User: The target is a helix-turn-helix transcriptional regulator from Enterobacteriaceae, and the binder is a nanobody. Residues are numbered sequentially along each chain shown.
Target sequence: WTANKVARYLYISVSTLPRRLASEGVSFQSILDDVRLNNALSAIQTTVKPISEIARENGYKCPSRFTERFHNRFNITPREIRKASRE
Starting nanobody: QVQLVESGGGLVQAGGSLTLSCVASGRSVSSLDMGWFRQAPGKEREFVAAIFRGTGNTNYADSVKGRFTISRDDAKNTVYLQMNSLKPEETAVYYCAALYLDDNDDDDYEEYYWGQGTQVTVSS

Co-folded model of the target and the binder:
């Protein structure tokens, strides 16, 4: 993810991005984490990919850290979502 | 343990059709999340299609929607991938995969099983 991609995702100019993030108290890393975790959520629900592969594809080197961050964001683990979505 | 054996690969002309089979043993295919993946030379393995345990709900990669169909025959313990309107870029080794979700397992480990793969070659 680049500054240009983030700016297009937010529908603002690249030159406006730093000022807008600072005024809203939001870090670039926080936005990146949110995008990564939402992409992972979709893959967990719609595919049979291993959880470790989904984590790696979304930029997490450690599956345990991915599961922890995922749980912190969504209050449910990747495995729990898979079980629930199959019921 | 689950064992998966793919078959049905081969050479086909662009625009043609091919059906892949994946015979499972060890567990019923209705108790497994099953899917197809493919890997072209020099590329990472990519998801193609899934059929989920119980209900048999399906999902597909965007690149194959409308052209590929995954199905399951519980009596033969077999999952199929019907591939229509094949394109040269779909040349790859196709792998069957199975995921078993144990209700009583407290760790993050998933029981994952892979077949050996079957080559599909699409010529122009």
């Amino acid at each position: 993810w680049t500054a240009n991609k983030v700016a297009r995702y937010l529908y603002i100019s690249v030159s406006t991005l730093p000022r807008r993030l600072a005024s809203e108290g939001v870090s670039f890393q926080s936005i990146l984490d949110d995008v990564r975790l939402n992409n992972a959520l979709s893959a967990i629900q719609t595919t049979v990919k291993p959880i470790s592969e989904i984590a790696r594809e979304n930029g997490y080197k450690c599956p345990s850290r991915f599961t922890e961050r995922f749980h912190n964001r969504f209050n449910i683990t990747p495995r729990e979502i898979r079980k629930a979505s199959r019921e | 343990q689950v064992q998966l054996v793919e078959s049905g690969g081969g050479l086909v002309q662009a625009g043609g059709s091919l059906t892949l089979s994946c015979v499972a043993s060890g567990r019923s295919v209705s108790s497994l999340d099953m899917g197809w993946f493919r890997q072209a030379p020099g590329k990472e393995r990519e998801f193609v299609a899934a059929i989920f345990r119980g209900t048999g709900n399906t999902n597909y990669a965007d690149s194959v929607k409308g052209r590929f169909t995954i199905s399951r025959d519980d009596a033969k313990n077999t999952v199929y991938l019907q591939m229509n309107s094949l394109k040269p870029e779909e040349t790859a080794v196709y792998y069957c995969a199975a995921l078993y979700l144990d209700d009583n397992d407290d760790d993050d480990y998933e029981e994952y099983y892979w077949g050996q793969g079957t080559q599909v070659t699409v010529s122009s």
Every structure and every outcome we discuss is computed by a model; none is measured in a laboratory.

User: The first candidate carries two substitutions, Phe52 to Leu in CDR2 and Asp108 to Val in CDR3. In the starting design, which is the baseline for now, Phe52 lies against the target's Thr46, Thr47, Val48 and Arg86. Asp108 only comes near the target's Thr67 and Arg79. Is this variant predicted to bind the target weaker than the baseline, or stronger?

Advisor: Stronger, most likely; the model ranks it plainly better, so both substitutions carry forward into a new baseline. Leu52 keeps contact with the target's Thr46 and Arg86 but gives up Thr47 and Val48. Val108 now rests against the target's Arg79, Glu80 and Lys83. A plausible reason is that Val108 can use the nonpolar stretches of those long side chains, though the pair doesn't show which substitution matters more.

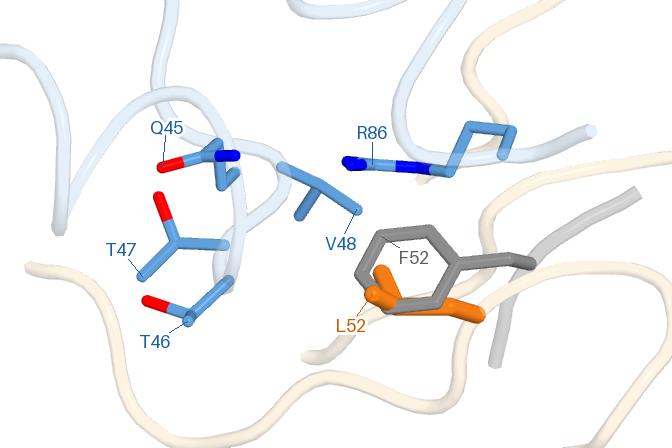
Phe52 to Leu near the target's Gln45, Thr46, Thr47, Val48 and Arg86, with the old side chain gray, the new one orange and the target's residues blue. The close-ups each come from a single predicted structure, whose polar contacts are dashed; the text follows the consensus of the predictions, so the two can differ.

User: Next, Thr55 to Ser in CDR2 and Val108 to Asp in CDR3. Thr55 has no steady contact with the target, while Val108 has the contacts you just described. Does this pair compromise recognition of the target?

Advisor: Yes, recognition is predicted to be compromised, plainly though not drastically, and the baseline stays. Ser55 still has no steady contact, and Asp108 only comes near the target's Arg79. The likely cause is the lost contact at 108, since a small polar residue can't replace valine's nonpolar surface. The Thr55 change is mild and sits away from any contact.

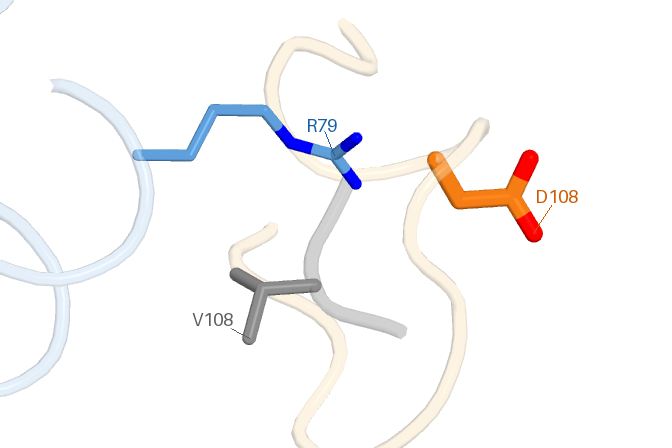
Val108 to Asp near the target's Arg79, with the old binder laid onto the new pose.

User: Now Asn59 to Asp in CDR2 with Tyr112 to Trp in CDR3. Asn59 sits against the target's Thr46. Tyr112 hydrogen-bonds through its side chain to the backbone of the target's Val48 and Lys49, hydrogen-bonds to Arg82 and lies against Pro50. Is this variant predicted to be worse at binding the target than the baseline?

Advisor: Yes, much worse by prediction, and the baseline stays. The model finds no pose it trusts, so there are no new contacts to read. Tryptophan keeps an aromatic ring but lacks tyrosine's hydroxyl, which may cost the polar part of that contact. Asp59 also adds a negative charge, and the two effects can't be separated.

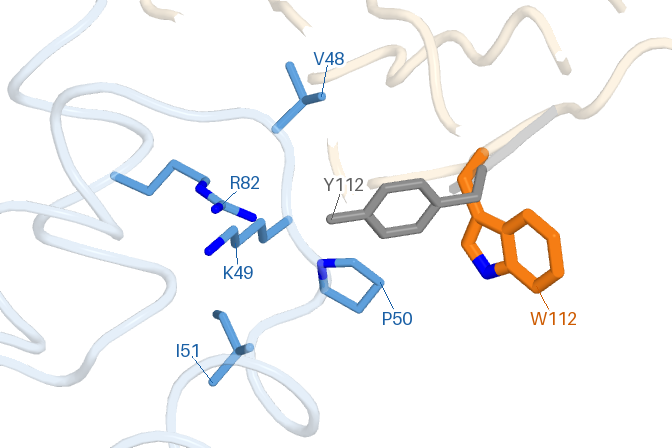
Tyr112 to Trp near the target's Val48, Lys49, Pro50, Ile51 and Arg82, with the variant laid onto the baseline's pose.

User: Gly35 to Ala in CDR1 and Leu99 to Ile in CDR3 look small. Gly35 is only marginally near the target's Val48, and Leu99 lies against the target's Arg82. If both went into the binder, would the predicted complex with the target be more or less stable?

Advisor: Less stable, by a large predicted margin, so the baseline stays. Again the model settles on no reliable arrangement. Both substitutions keep the residues nonpolar, so lost polarity can't be the reason. Perhaps there is little room for a change of shape here, but the contacts don't settle it.

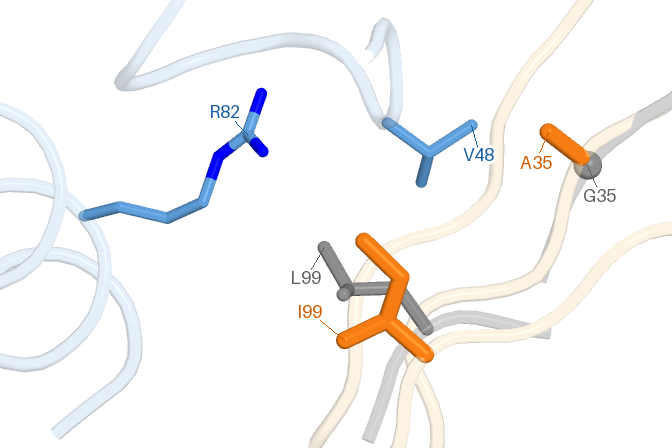
Leu99 to Ile and Gly35 to Ala near the target's Val48 and Arg82, with the variant laid onto the baseline's pose.

User: Back to CDR3, with Val108 to Ala and Tyr109 to Phe. Val108 touches the target's Arg79, Glu80 and Lys83, and Tyr109 has no steady contact. Is this variant predicted to bind the target weaker than the baseline, or stronger?

Advisor: Weaker, most likely, by a plain predicted margin; the baseline is unchanged. Ala108 and Phe109 each come only marginally near the target's Arg79. The backbone of the binder's Asp103 gains a hydrogen bond to the target's Lys83, but that doesn't make up the difference. Alanine is probably too small to cover what valine covers.

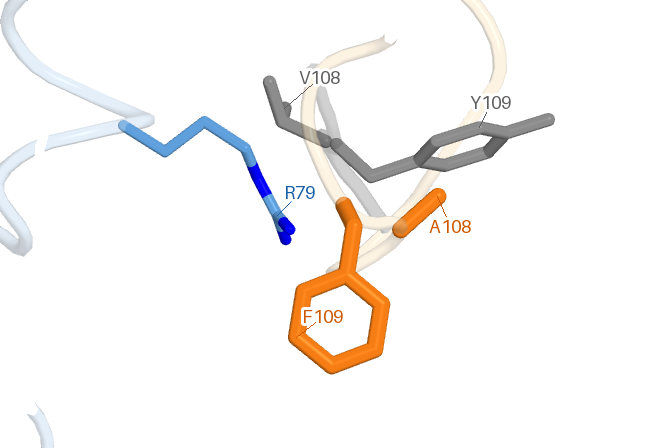
Val108 to Ala and Tyr109 to Phe near the target's Arg79, with the old binder laid onto the new pose.

User: What about Leu101 to Glu and Tyr112 to Val, both in CDR3? Leu101 lies against the target's Arg82 and Arg86. Tyr112 still has its hydrogen bonds to the Val48 and Lys49 backbone and to Arg82, plus its contact with Pro50. Does the pair compromise recognition of the target?

Advisor: Yes, recognition is predicted to be badly compromised, and the baseline stays. No dependable pose emerges. Valine has neither the ring nor the hydroxyl of tyrosine, so it can't form those side-chain hydrogen bonds. Glu101 could in principle attract the nearby arginines, but any such benefit doesn't rescue the pair.

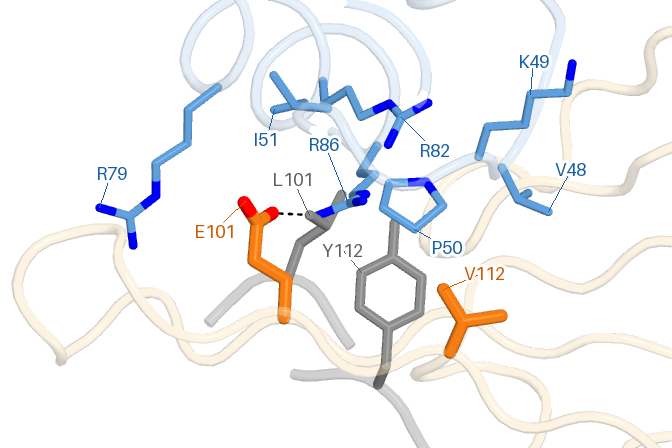
Tyr112 to Val and Leu101 to Glu near the target's Val48, Lys49, Pro50, Ile51, Arg79, Arg82 and Arg86.

User: Next come Arg53 to Tyr in CDR2 and Leu99 to Trp in CDR3. Arg53 lies along the target's Arg86, and Leu99 against the target's Arg82. Is this variant predicted to be worse at binding than the baseline?

Advisor: Yes, much worse by prediction, and the baseline holds. The model can't place the binder with confidence. Tryptophan is far bulkier than leucine and may not fit at 99, but Tyr53 changes both charge and shape at the same time, so the blame can't be assigned.

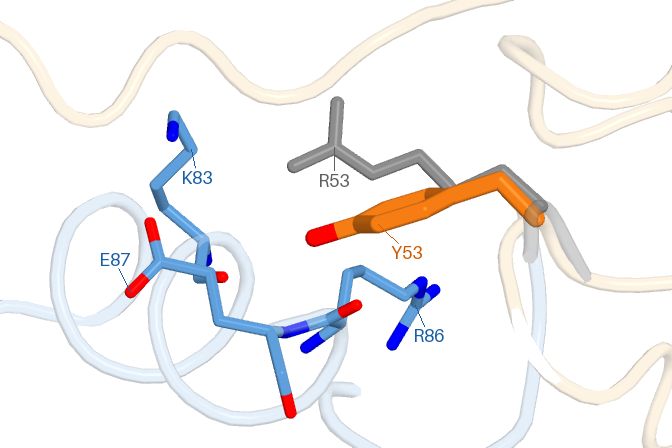
Arg53 to Tyr near the target's Lys83, Arg86 and Glu87, with the variant laid onto the baseline's pose.

User: Consider Leu52 to Ile in CDR2 and Tyr112 to Lys in CDR3. Leu52 touches the target's Thr46 and Arg86, and Tyr112 has the same contacts as before. With both in the binder, would the predicted complex be more or less stable?

Advisor: Much less stable, according to the model, so neither substitution is kept. No pose is credible enough to show new contacts. Lysine lacks the aromatic ring and puts a positive charge where the baseline has tyrosine beside the target's Arg82, which is a likely source of trouble. The part played by Ile52 remains unknown.

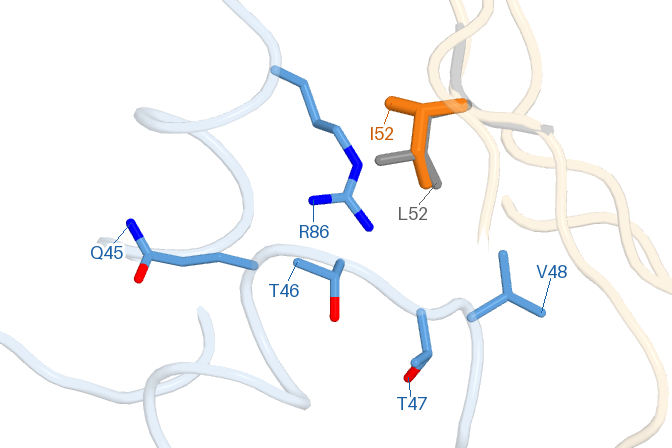
Leu52 to Ile near the target's Gln45, Thr46, Thr47, Val48 and Arg86, with the variant laid onto the baseline's pose.

User: Then Met34 to Val in CDR1 with Leu52 to Asn in CDR2. Met34 is only marginally near the target's Val48, while Leu52 touches Thr46 and Arg86. Is the predicted binding weaker than the baseline's, or stronger?

Advisor: Weaker, most likely, and by a large predicted margin; the baseline stays. The modelled interface is no longer confident. Asparagine is polar and offers little of leucine's nonpolar surface, which may be the larger problem, since Met34 to Val keeps a nonpolar residue at a spot with little contact. Still, the two are tested only together.

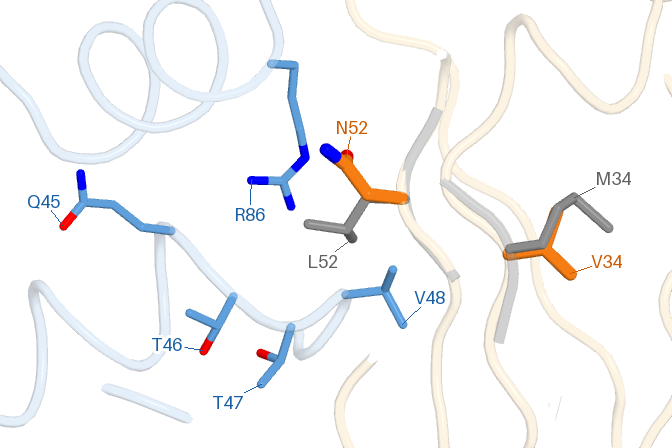
Leu52 to Asn and Met34 to Val near the target's Gln45, Thr46, Thr47, Val48 and Arg86, with the variant laid onto the baseline's pose.

User: The next candidate has three substitutions: Asn59 to Val in CDR2, and Asp103 to Ser and Tyr112 to Arg in CDR3. Asn59 sits against the target's Thr46, Asp103 forms a salt bridge with the target's Lys83, and Tyr112 keeps its contacts. Is recognition of the target compromised?

Advisor: Yes, severely, by prediction, and the baseline stays. The model offers no arrangement worth reading. Serine has no charge to pair with Lys83, and arginine brings a positive charge close to the target's Arg82 while removing the ring. Either could contribute, and so could Val59.

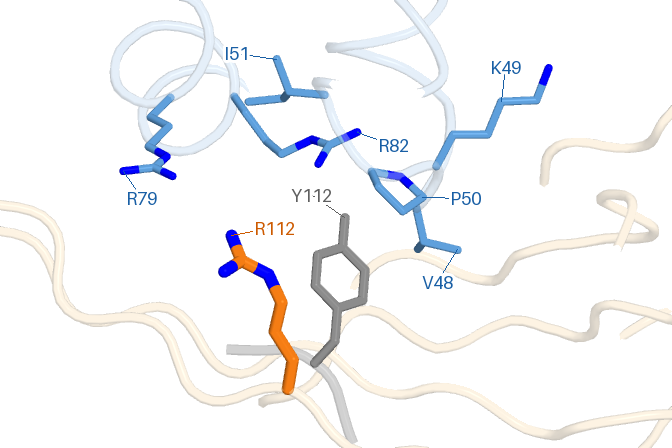
Tyr112 to Arg near the target's Val48, Lys49, Pro50, Ile51, Arg79 and Arg82, with the variant laid onto the baseline's pose.

User: Here is Tyr112 to Trp again, now with Leu52 to Asp. Leu52 contacts the target's Thr46 and Arg86, and Tyr112 its usual Val48, Lys49, Pro50 and Arg82. Is this variant predicted to be worse at binding than the baseline?

Advisor: Yes, far worse by prediction, and the baseline remains. Once more the binder has no confident placement. Asp52 could attract the target's Arg86, but it gives up leucine's nonpolar surface, and Trp112 again lacks the hydroxyl. The pair can't tell us which loss weighs more.

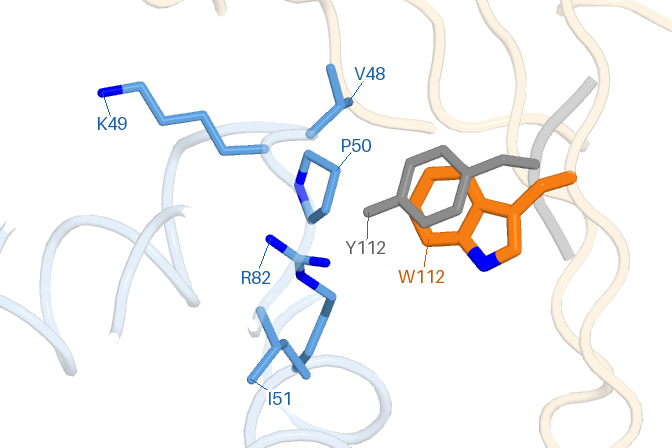
Tyr112 to Trp near the target's Val48, Lys49, Pro50, Ile51 and Arg82, with the variant laid onto the baseline's pose.

User: Now two acids in CDR3 are lengthened: Asp103 to Glu and Asp106 to Glu. Asp103 forms the salt bridge with the target's Lys83, and Asp106 has no steady contact. Would the predicted complex be more or less stable?

Advisor: More stable, by a plain predicted margin, so both substitutions join the baseline. Glu103 keeps the salt bridge with the target's Lys83 and also lies against it, at the price of sitting near the like-charged Glu87. Glu106 still touches nothing steadily. The longer side chain at 103 probably helps by adding contact without losing charge, although the two substitutions aren't tested apart.

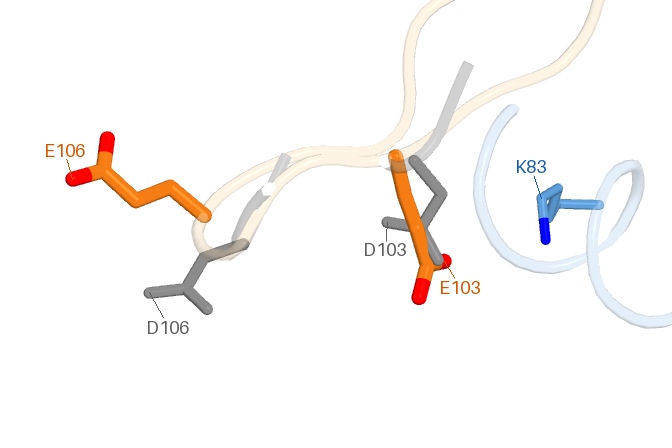
Asp103 to Glu and Asp106 to Glu near the target's Lys83.

User: On that new baseline, take Leu52 to Tyr in CDR2 and Glu110 to Asp in CDR3. Leu52 touches the target's Thr46 and Arg86. Glu110 lies against the target's Ile51 and Arg79 and forms a salt bridge with Arg82. Is this one predicted to bind weaker than the baseline, or stronger?

Advisor: Weaker, most likely, by a large predicted margin, and the baseline stays. No trustworthy pose is found. Tyrosine is larger than leucine, and aspartate is shorter than glutamate, so a poor fit at either position could be responsible.

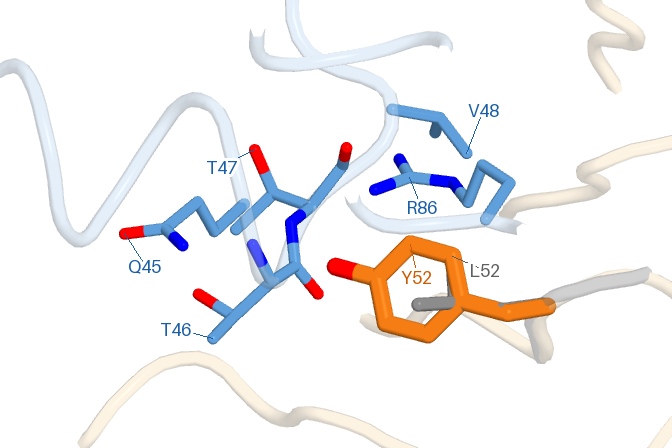
Leu52 to Tyr near the target's Gln45, Thr46, Thr47, Val48 and Arg86, with the variant laid onto the baseline's pose.

User: Three substitutions follow: Ser30 to Arg in CDR1, and Asp102 to Ser and Glu111 to Asp in CDR3. None of the three old residues has a steady contact with the target. Does this set compromise recognition?

Advisor: Yes, plainly, by prediction, so the baseline is kept. The pose remains readable: the backbone of Ser102 hydrogen-bonds to the target's Lys83, while Arg30 and Asp111 touch nothing steadily. Glu103 loses its salt bridge with Lys83 and has a backbone hydrogen bond there instead. Losing that charge pairing may explain the drop, but the set doesn't show which substitution causes it.

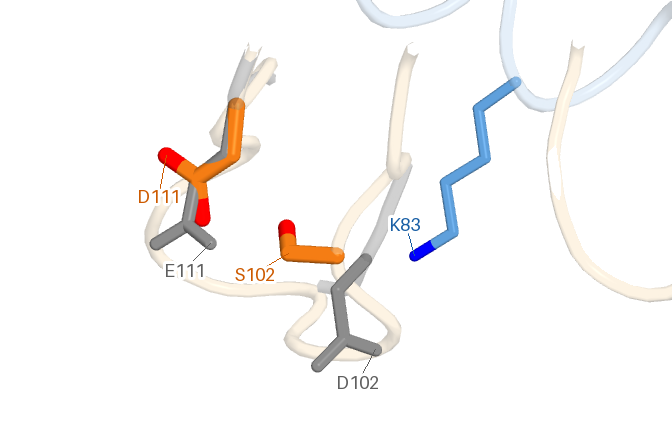
Asp102 to Ser and Glu111 to Asp near the target's Lys83.

User: Next, Asp33 to Asn in CDR1 and Ala50 to Gly in CDR2. Asp33 forms a salt bridge with the target's Arg86 and also touches Val48, and Ala50 lies against Val48. Is the variant predicted to be worse at binding than the baseline?

Advisor: Yes, much worse in the model's ranking, and the baseline stays. The pose is too uncertain to interpret. Asparagine is close to aspartate in size but uncharged, so the lost salt bridge is a likely factor. Glycine also removes the small side chain facing Val48.

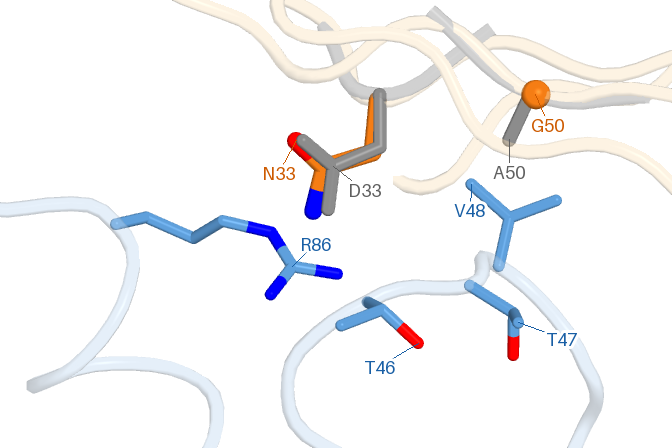
Asp33 to Asn and Ala50 to Gly near the target's Thr46, Thr47, Val48 and Arg86, with the variant laid onto the baseline's pose.

User: Ser30 to Arg and Asp102 to Ser return, this time with Asp107 to Val in CDR3. All three old residues lack steady contact with the target. Would the predicted complex be more or less stable?

Advisor: More stable, by a plain predicted margin, and all three substitutions enter the baseline. Ser102 comes only marginally near the target's Lys83, and Arg30 and Val107 make no steady contact. The contacts therefore don't explain the gain. Since the first two substitutions also appear in a set that ranks worse, their company clearly matters.

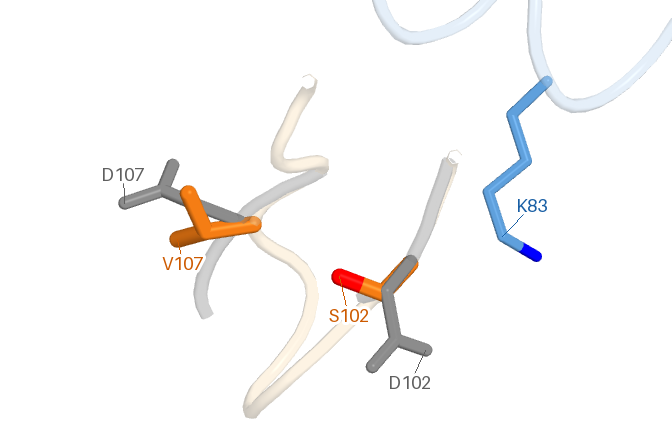
Asp102 to Ser and Asp107 to Val near the target's Lys83.

User: Now three in CDR3: Leu99 to Gly, Val108 to Phe and Tyr112 to Gln. Leu99 lies against the target's Arg82, Val108 against Arg79, Glu80 and Lys83, and Tyr112 has its hydrogen bonds and its Pro50 contact. Is the predicted binding weaker than the baseline's, or stronger?

Advisor: Weaker, most likely, by a large predicted margin; the baseline is unchanged. The model has no confidence in any pose. Glycine removes the side chain at 99 and glutamine removes the ring at 112, so lost contact surface is a reasonable guess. Whether Phe108 is harmful in itself can't be told.

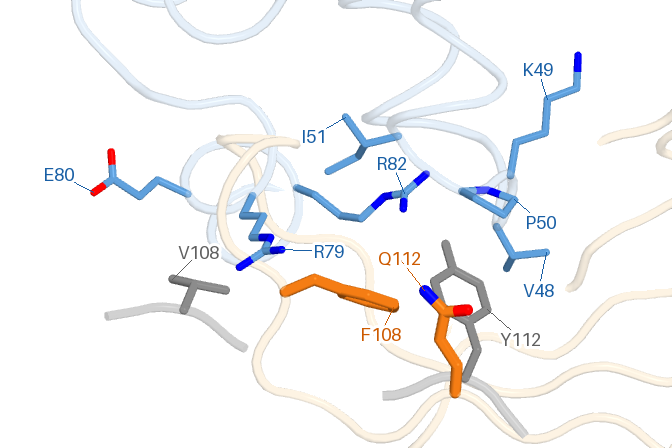
Tyr112 to Gln and Val108 to Phe near the target's Val48, Lys49, Pro50, Ile51, Arg79, Glu80 and Arg82, with the variant laid onto the baseline's pose.

User: And Asn59 to Ser in CDR2 with Glu110 to Asp in CDR3? Asn59 sits against the target's Thr46, while Glu110 touches Ile51 and Arg79 and forms a salt bridge with Arg82. Is recognition compromised?

Advisor: Yes, badly, by prediction, and the baseline stands. Here the contacts can be read. Ser59 hydrogen-bonds to the backbone of the target's Thr46, and Asp110 forms salt bridges with both Arg79 and Arg82 but no longer reaches Ile51. Elsewhere, the binder's Arg45 loses its salt bridge with the target's Glu53. The shorter acid probably gives up useful contact, though that hardly seems enough to explain so large a drop.

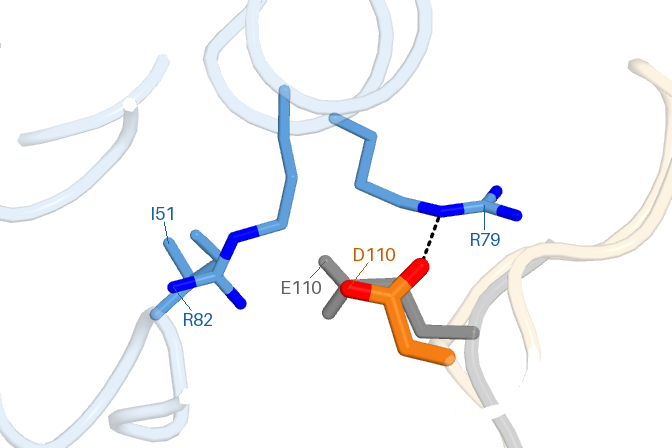
Glu110 to Asp near the target's Ile51, Arg79 and Arg82.

User: Which design ends up best, and how does it compare with the start?

Advisor: The best is the current baseline, with Ser30 to Arg, Phe52 to Leu, Asp102 to Ser, Asp103 to Glu, Asp106 to Glu, Asp107 to Val and Asp108 to Val. It is predicted to be far better than the starting design, with a confident interface.
Final nanobody: QVQLVESGGGLVQAGGSLTLSCVASGRSVRSLDMGWFRQAPGKEREFVAAILRGTGNTNYADSVKGRFTISRDDAKNTVYLQMNSLKPEETAVYYCAALYLSENDEVVYEEYYWGQGTQVTVSS

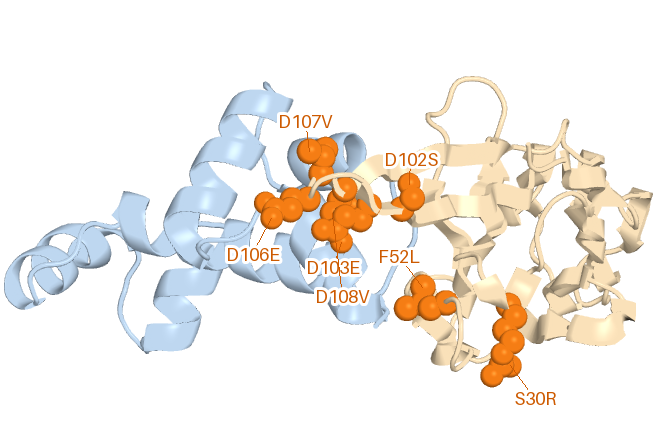
The whole final complex, with the target pale blue, the binder pale orange and the side chains that differ from the start shown as orange spheres.

User: So what does this target want from a binder?

Advisor: The predictions favor acids facing its basic side chains, and nonpolar or aromatic residues around them. Asp33 pairs with the target's Arg86, Glu103 with Lys83 and Glu110 with Arg82. Losing the charge at 33 or 103, or shortening the acid at 110, goes with large predicted losses, always alongside other substitutions.

Tyr112 looks like an anchor, with its ring and hydroxyl serving Val48, Lys49, Pro50 and Arg82. Trp, Val, Lys, Arg and Gln all appear there only in candidates predicted to be much weaker, though never alone. Leu is the favored residue at 52, 99 and 101, where every replacement tried on a baseline carrying it falls in a combination predicted to be far worse. At 108, Val does better than Asp or Ala in paired tests, which suggests a mid-sized nonpolar side chain.

Around these, Phe37, Phe47 and Ala50 line the stretch from Thr47 to Pro50, and Arg45 and Glu44 pair with Glu53 and Arg56. The framework positions are never varied, so their importance is inferred from contacts alone. Asn59 and Arg53 are also best left in place until they are tested singly.

What the predictions advise against is a positive charge at 112, a polar residue at 52, or a shorter acid at 110. Positions 30, 102, 106 and 107 lack firm contacts, so their share in the gains remains unexplained.